User: The binder covers a surface of helices, strands and loops on a SpoU-type tRNA/rRNA methyltransferase domain protein from Myxococcia.

The target is MCFCSQNWLHLILDKPRIIANIAAIARLTTGLQISLHICGPLIFENNDKTKWRASLDYLQHTCIHFHQNIFRCLHVLEKKPWIIEIGSLSTIWESSFQIGDCLILGPEIGHISPQIMQKLSYRKLSIPQPGPIRSLNLAQCASIVTFEAIRQIYNSHTFLP

The starting 88-residue minibinder is SLLDQQEAVLASRPAAAPHYDRYLALRKELEDRLANAKSQDEADDAWMEFFTALFRLIVDLHREVGDPELTDQAYDVQKAMFNEVAAQ

Predicted complex (target, then binder):
């Protein structure tokens, strides 16, 4: 049985590299009944099979989808996504997240395609980071942005399942 | 082929017989869709839906059979298939 038929929020991971991050994010999205999209290629540099296997215990009702690449993912979803990127002028606090929105997180190493970045130039958002560390862990970013989207949708009072 | 290797992995344990049967059905559906695909986009969609269903099968395999070596083998073959298809 797939719970992603609700599709009230989509989290997109572009070329994720660290299996522990994917496992943590998959647990988050399964627990929140949101769709997780993994865009290839899948090159896992830290292979902690014991933690990966343990995470499978939480994924009985997972709504995870694989895509050949981010371009195919965006084509299939037919939604204009938000890109979560360090240093964007607009923050996630200044966004207007709505039901069905797609949130793109880039890879731990490397960058989202410049073609996508240009096409979505006004849909880039940052997580405010006033401290001295310039980047947060991918799973931490996923949790922060997902909960901000949930907060905004909840505050609208027009959507609570 | 990697489809054959996955089949062999799932056939290797009698406790996984239901999962083996599910895999055969998924493989047949994939092969039928690939034979009828009219574009690369349709073929790619068939593969990705197959991988999505196979991932869920592996989650169920882990939870229902609980054999860590079997789970790891099935996952490793799925990852190899995905990367082969994604690379064209």
């Amino acid at each position: 049985m797939c719970f992603c038929s609700q599709n009230w929020l989509h989290l997109i991971l572009d070329k994720p590299r660290i299996i522990a991050n994917i496992a943590a994010i998959a647990r988050l999205t399964t627990g929140l009944q949101i769709s997780l999209h993994i865009c290839g290629p899948l090159i896992f540099e830290n292979n902690d099979k014991t933690k990966w296997r343990a995470s499978l215990d939480y994924l009985q009702h997972t709504c995870i989808h694989f895509h050949q690449n981010i371009f195919r993912c965006l084509h299939v979803l037919e939604k204009k996504p938000w890109i979560i990127e360090i240093g964007s002028l607009s923050t996630i606090w200044e966004s207007s997240f709505q039901i069905g929105d797609c949130l793109i997180l880039g890879p731990e190493i490397g960058h989202i395609s410049p073609q996508i970045m240009q096409k979505l130039s006004y849909r880039k958002l940052s997580i405010p980071q006033p401290g001295p560390i310039r980047s947060l862990n991918l799973a931490q970013c996923a949790s922060i942005v997902t909960f901000e989207a949930i907060r905004q949708i909840y505050n609208s009072h027009t959507f609570l399942p | 082929s990697l489809l054959d290797q996955q089949e062999a992995v799932l056939a290797s344990r009698p406790a996984a017989a239901p999962h083996y049967d599910r895999y055969l059905a998924l493989r047949k559906e994939l092969e039928d869709r690939l034979a009828n695909a009219k574009s690369q986009d349709e073929a790619d969609d068939a593969w990705m839906e197959f991988f999505t269903a196979l991932f869920r099968l592996i989650v169920d395999l882990h939870r229902e059979v609980g054999d860590p070596e079997l789970t790891d083998q099935a996952y490793d073959v799925q990852k190899a298939m995905f990367n082969e298809v994604a690379a064209q």

How does it sit there?

Expert: Its third and fourth helices lie across hydrophobic and positively charged side chains. All structures and binding outcomes here are computed, not measured. Each mutant is compared with the reference, the best design so far. Replacements are in the binder, and the residues they contact are the target's.

User: What happens with methionine 48 to glutamate?

Expert: Met48 rests against Phe66, His67 and Gln68. Predicted affinity increases, making this the reference. Glu48 forms a salt bridge with Arg72 and a hydrogen bond to the Gln68 backbone, so an acid seems to suit this positive edge.

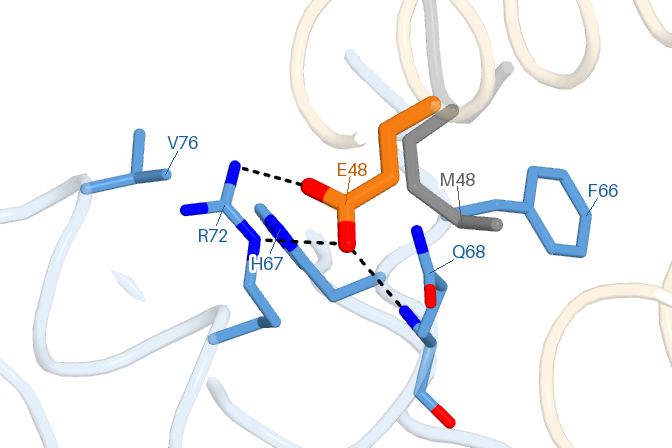
Methionine 48 (gray) to glutamate (orange), with target Phe66, His67, Gln68 and Arg72 (blue). In every panel, a dashed line is a polar contact in that particular model; only those that persist from model to model count as bonds in the text.

User: And glutamate 48 to lysine?

Expert: Glu48 holds Arg72 and Gln68. Reversing its charge is predicted to destabilize the complex greatly. Lys48 touches only His67 and is probably repelled by Arg72.

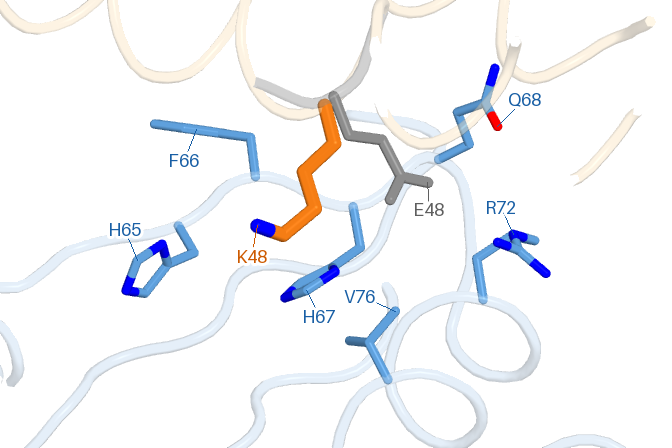
Glutamate 48 to lysine, near target His67, Gln68 and Arg72.

User: Phenylalanine 55 to valine?

Expert: Phe55 nestles among Trp52, Leu56, Leu59, Ile64 and Phe66. Predicted affinity decreases. Valine reaches only Phe66, likely leaving this hydrophobic patch underfilled.

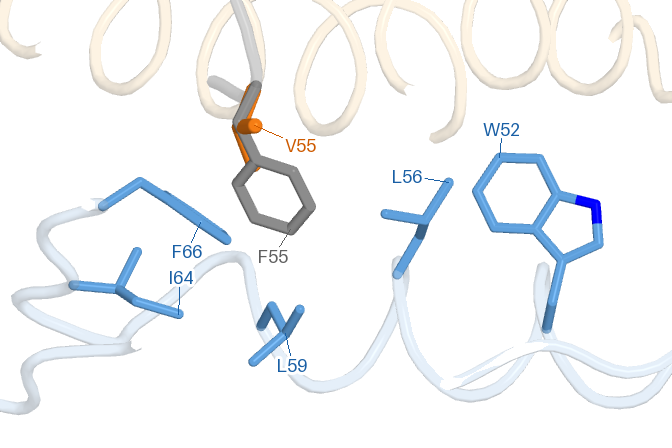
Phenylalanine 55 to valine, amid target Trp52, Leu59, Ile64 and Phe66.

User: How about phenylalanine 82 to glutamate?

Expert: Phe82 lies against Gly40, Leu42, Phe66, His67 and Gln68. The replacement is predicted to destabilize the complex. The binder shifts and Glu82 touches only Ile43, suggesting that a charge substitutes poorly for the ring.

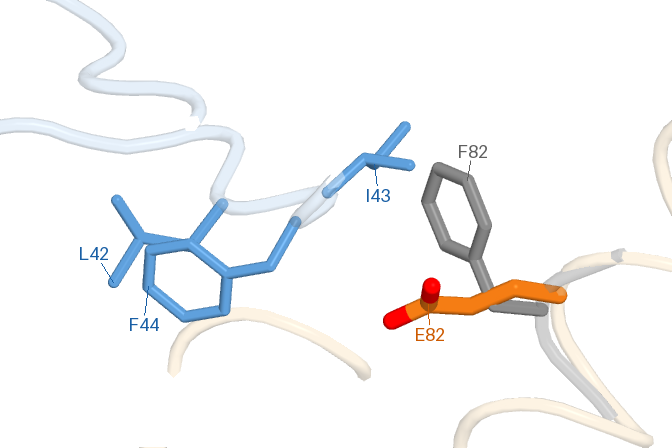
Phenylalanine 82 to glutamate, overlaid in the new pose near target Leu42, Ile43 and Phe44.

User: And phenylalanine 82 to tyrosine?

Expert: Starting from those same Phe82 contacts, predicted affinity increases, and this becomes the reference. The binder shifts, setting Tyr82 against Pro41 and Ile43, while binder Asp41 and Asp44 lose polar contacts. Keeping a ring probably helps, though the contacts do not clearly explain the gain.

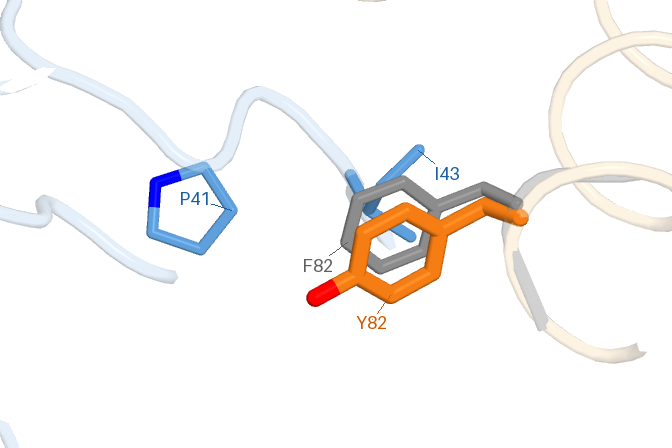
Phenylalanine 82 to tyrosine, overlaid in the new pose beside target Pro41 and Ile43.

User: Aspartate 44 to asparagine?

Expert: Asp44 has no lasting contact in this pose. Predicted affinity is essentially unchanged, so the reference stays. Asn44 also makes none, which may explain the indifference.

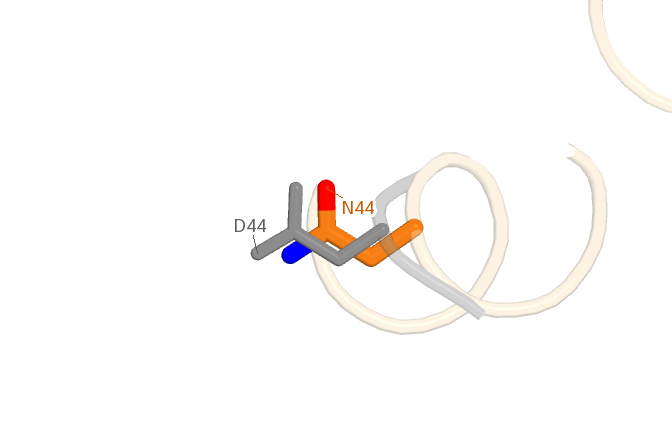
Aspartate 44 to asparagine, with no target residue close enough to draw.

User: What does histidine 62 to lysine do?

Expert: His62 leans on Leu56 and hydrogen-bonds to Asp57. Predicted affinity decreases sharply. No reliable binding arrangement emerges, so any reason is tentative, but a long cation may fit badly near target Arg53.

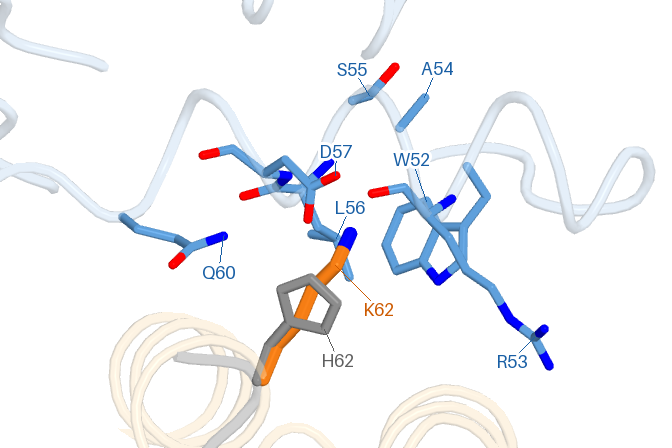
Histidine 62 to lysine, placed on the earlier pose near target Arg53, Leu56 and Asp57.

User: Tyrosine 75 to leucine?

Expert: Tyr75 contacts Asn46 and Trp52 and hydrogen-bonds to the Phe44 backbone. This mutant is predicted to destabilize the complex severely. The binder moves and leucine retains only Trp52, so this pose may depend on tyrosine's reach and hydroxyl.

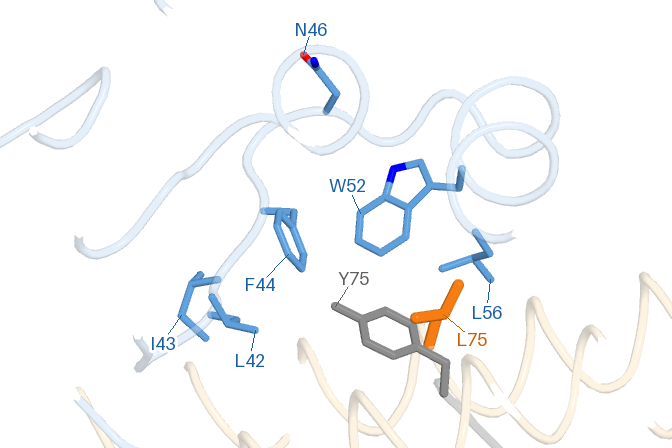
Tyrosine 75 to leucine, near target Phe44, Asn46 and Trp52.

User: And tyrosine 75 to aspartate?

Expert: The same Tyr75 contacts are at stake, and predicted affinity decreases steeply. The binder cannot be placed with confidence. A short acid presumably can neither cover Trp52 nor reach Phe44.

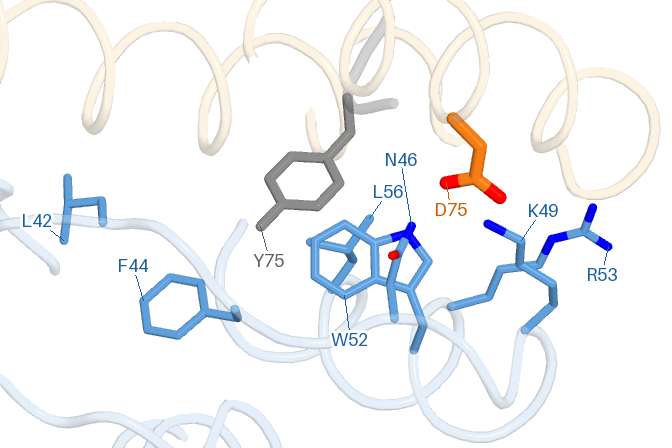
Tyrosine 75 to aspartate, placed on the earlier pose near target Phe44, Asn46 and Trp52.

User: What about glutamine 78 to tryptophan with alanine 86 to serine?

Expert: Gln78 only grazes Leu42 and Ile43, and Ala86 has no persistent partner. The pair is predicted to stabilize the complex and becomes the reference. In a shifted pose, Trp78 covers Leu42 and Phe66, Ser86 hydrogen-bonds to the Gln68 backbone, and binder Asp41 regains Arg72 and His75. Either replacement could be responsible.

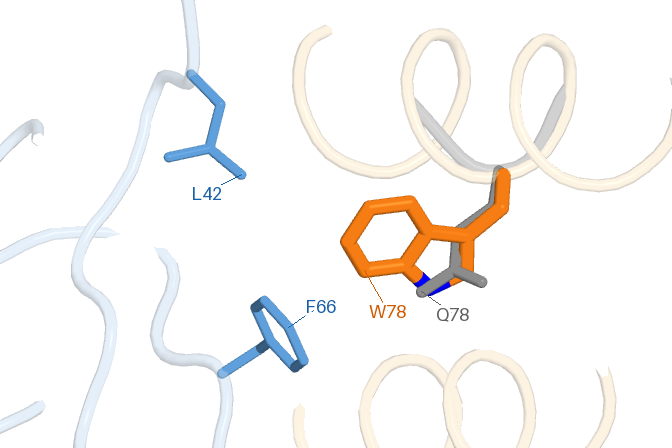
Glutamine 78 to tryptophan, overlaid in the new pose against target Leu42 and Phe66.

User: Aspartate 44 to asparagine with valine 59 to isoleucine?

Expert: Asp44 now has a salt bridge to Arg72 and a hydrogen bond to Gln68, while Val59 touches Leu59 and Gln60. Predicted affinity decreases. Ile59 keeps those partners and Asn44 keeps Gln68, but the salt bridge disappears, a plausible cause that this pair cannot isolate.

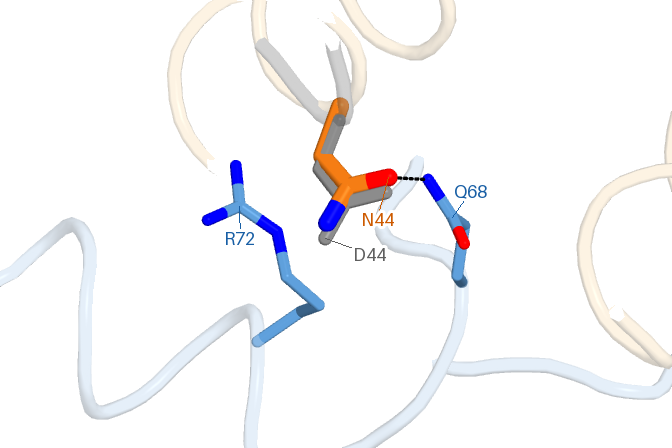
Aspartate 44 to asparagine, beside target Gln68 and Arg72.

User: Arginine 56 to lysine?

Expert: Arg56 hydrogen-bonds to the backbone of Leu59, Gln60 and Thr62. The swap is predicted to destabilize the complex. Lys56 merely brushes Ile64, suggesting that arginine's branched hydrogen-bonding tip matters more than charge alone.

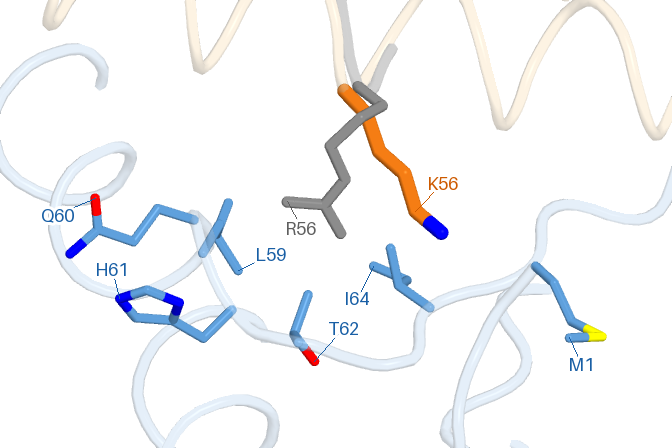
Arginine 56 to lysine, near target Leu59, Gln60, Thr62 and Ile64.

User: Arginine 56 to asparagine with tyrosine 75 to phenylalanine?

Expert: Arg56 grips that backbone, and Tyr75 now touches only Trp52. Together, the replacements decrease predicted affinity. Phe75 contacts Trp52 and Leu56, whereas Asn56 loses the backbone bonds, making it the likelier cause.

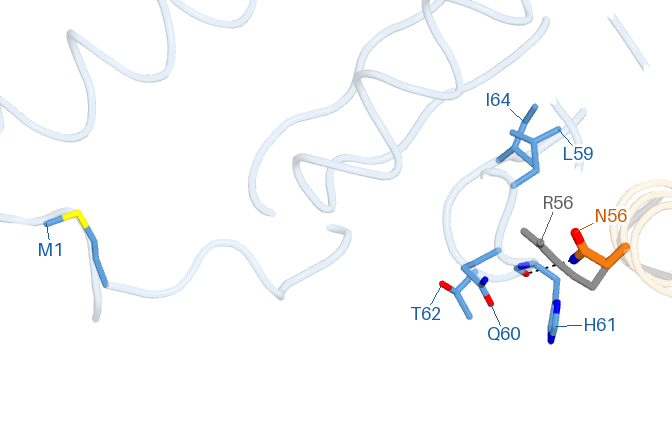
Arginine 56 to asparagine, near target Leu59, Gln60, Thr62 and Ile64.

User: Valine 59 to isoleucine with lysine 79 to glutamine?

Expert: Val59 meets Leu59 and Gln60, and Lys79 lies on Phe44. Predicted affinity holds about level, and the reference stands. Those contacts persist, and Gln79 adds a hydrogen bond to the Leu42 backbone. Isoleucine thus looks tolerable, pointing toward Asn44 as the liability in their earlier pairing.

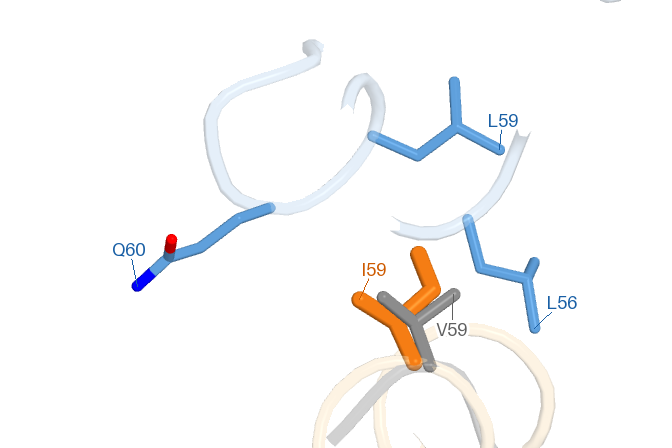
Valine 59 to isoleucine, beside target Leu56, Leu59 and Gln60.

User: Aspartate 45 to threonine?

Expert: Asp45 forms a salt bridge with Arg72. Predicted affinity hardly moves, so the reference is kept. Thr45 hydrogen-bonds to Arg72 instead, perhaps sufficient with other binder acids nearby.

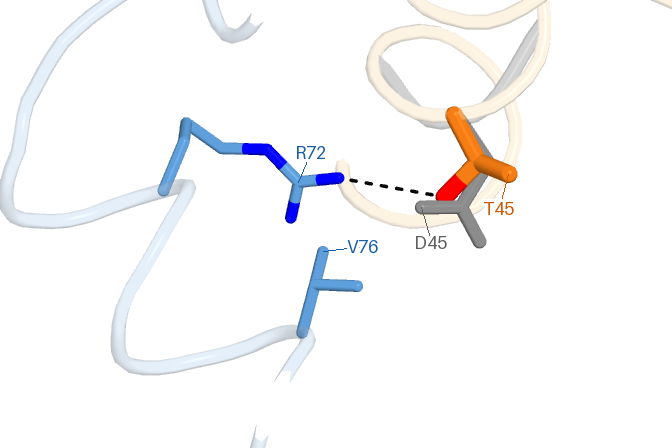
Aspartate 45 to threonine, near target Arg72 and Val76.

User: Arginine 56 to lysine with tyrosine 75 to leucine?

Expert: Arg56 binds the backbone around Gln60, and Tyr75 rests on Trp52. The combination is predicted to destabilize the complex. Lys56 loses its hydrogen bonds, while Leu75 keeps Trp52. Leucine seems less costly than before, perhaps because this reference already lacks the bond to Phe44.

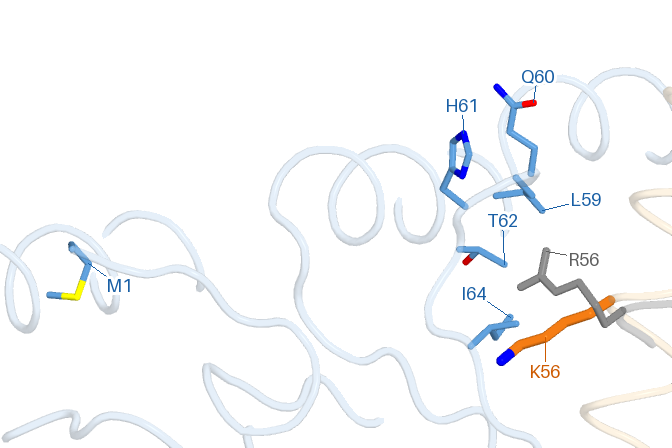
Arginine 56 to lysine, near target Leu59, Gln60, Thr62 and Ile64.

User: Aspartate 44 to asparagine with aspartate 72 to glycine?

Expert: Asp44 pairs with Arg72, while Asp72 touches Lys49 and pairs with Arg53. There is a large decrease in predicted affinity. Both salt bridges vanish, and glycine may also loosen the binder's helix, though their shares cannot be separated.

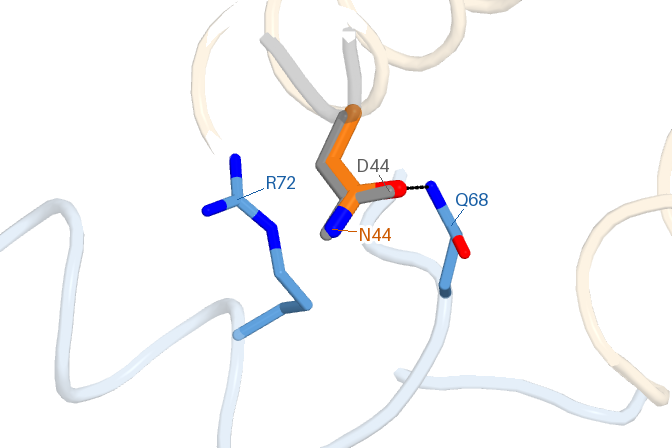
Aspartate 44 to asparagine, beside target Gln68 and Arg72.

User: Tryptophan 78 to arginine?

Expert: Trp78 covers Leu42 and Phe66. Predicted affinity decreases. Arg78 hydrogen-bonds to the Leu42 backbone, but the binder shifts and its Asp41 loses Arg72 and His75. The broad nonpolar ring probably suits this spot better.

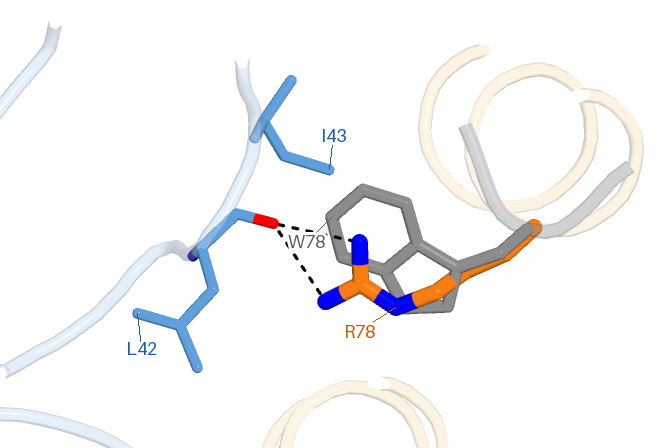
Tryptophan 78 to arginine, overlaid in the new pose near target Leu42 and Ile43.

User: Which design is best overall?

Expert: The one carrying Glu48, Trp78, Tyr82 and Ser86, whose predicted affinity is far above that of the starting binder.

Its sequence is SLLDQQEAVLASRPAAAPHYDRYLALRKELEDRLANAKSQDEADDAWEEFFTALFRLIVDLHREVGDPELTDQAYDVWKAMYNEVSAQ

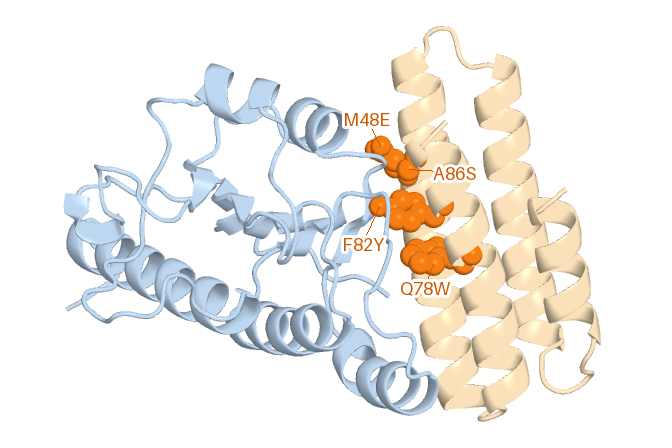
The final complex, with the target pale blue, the binder pale orange and the changed side chains as orange spheres.

User: What does this target want from a binder?

Expert: The predictions favor large aromatic side chains in the middle: binder Phe55 against target Trp52, Leu59, Ile64 and Phe66, binder Trp78 over target Leu42 and Phe66, and binder Tyr75 on target Trp52. Binder Tyr82 adds a ring beside Trp78 and, in the final pose, hydrogen-bonds to the target backbone at Ile38, Gly40 and His67.

Around this core, they favor acids facing the target's positive charges: Glu48 and probably Asp44 toward Arg72, and probably Asp72 toward Arg53. Binder Arg56 and His62 are worth keeping for their hydrogen bonds to the target backbone, while binder positions 45, 59 and 79 appear more forgiving.

The predictions argue against lysine at binder positions 48, 56 or 62, against smaller side chains at 55 or 75, and against charges in place of the rings at 75, 78 or 82.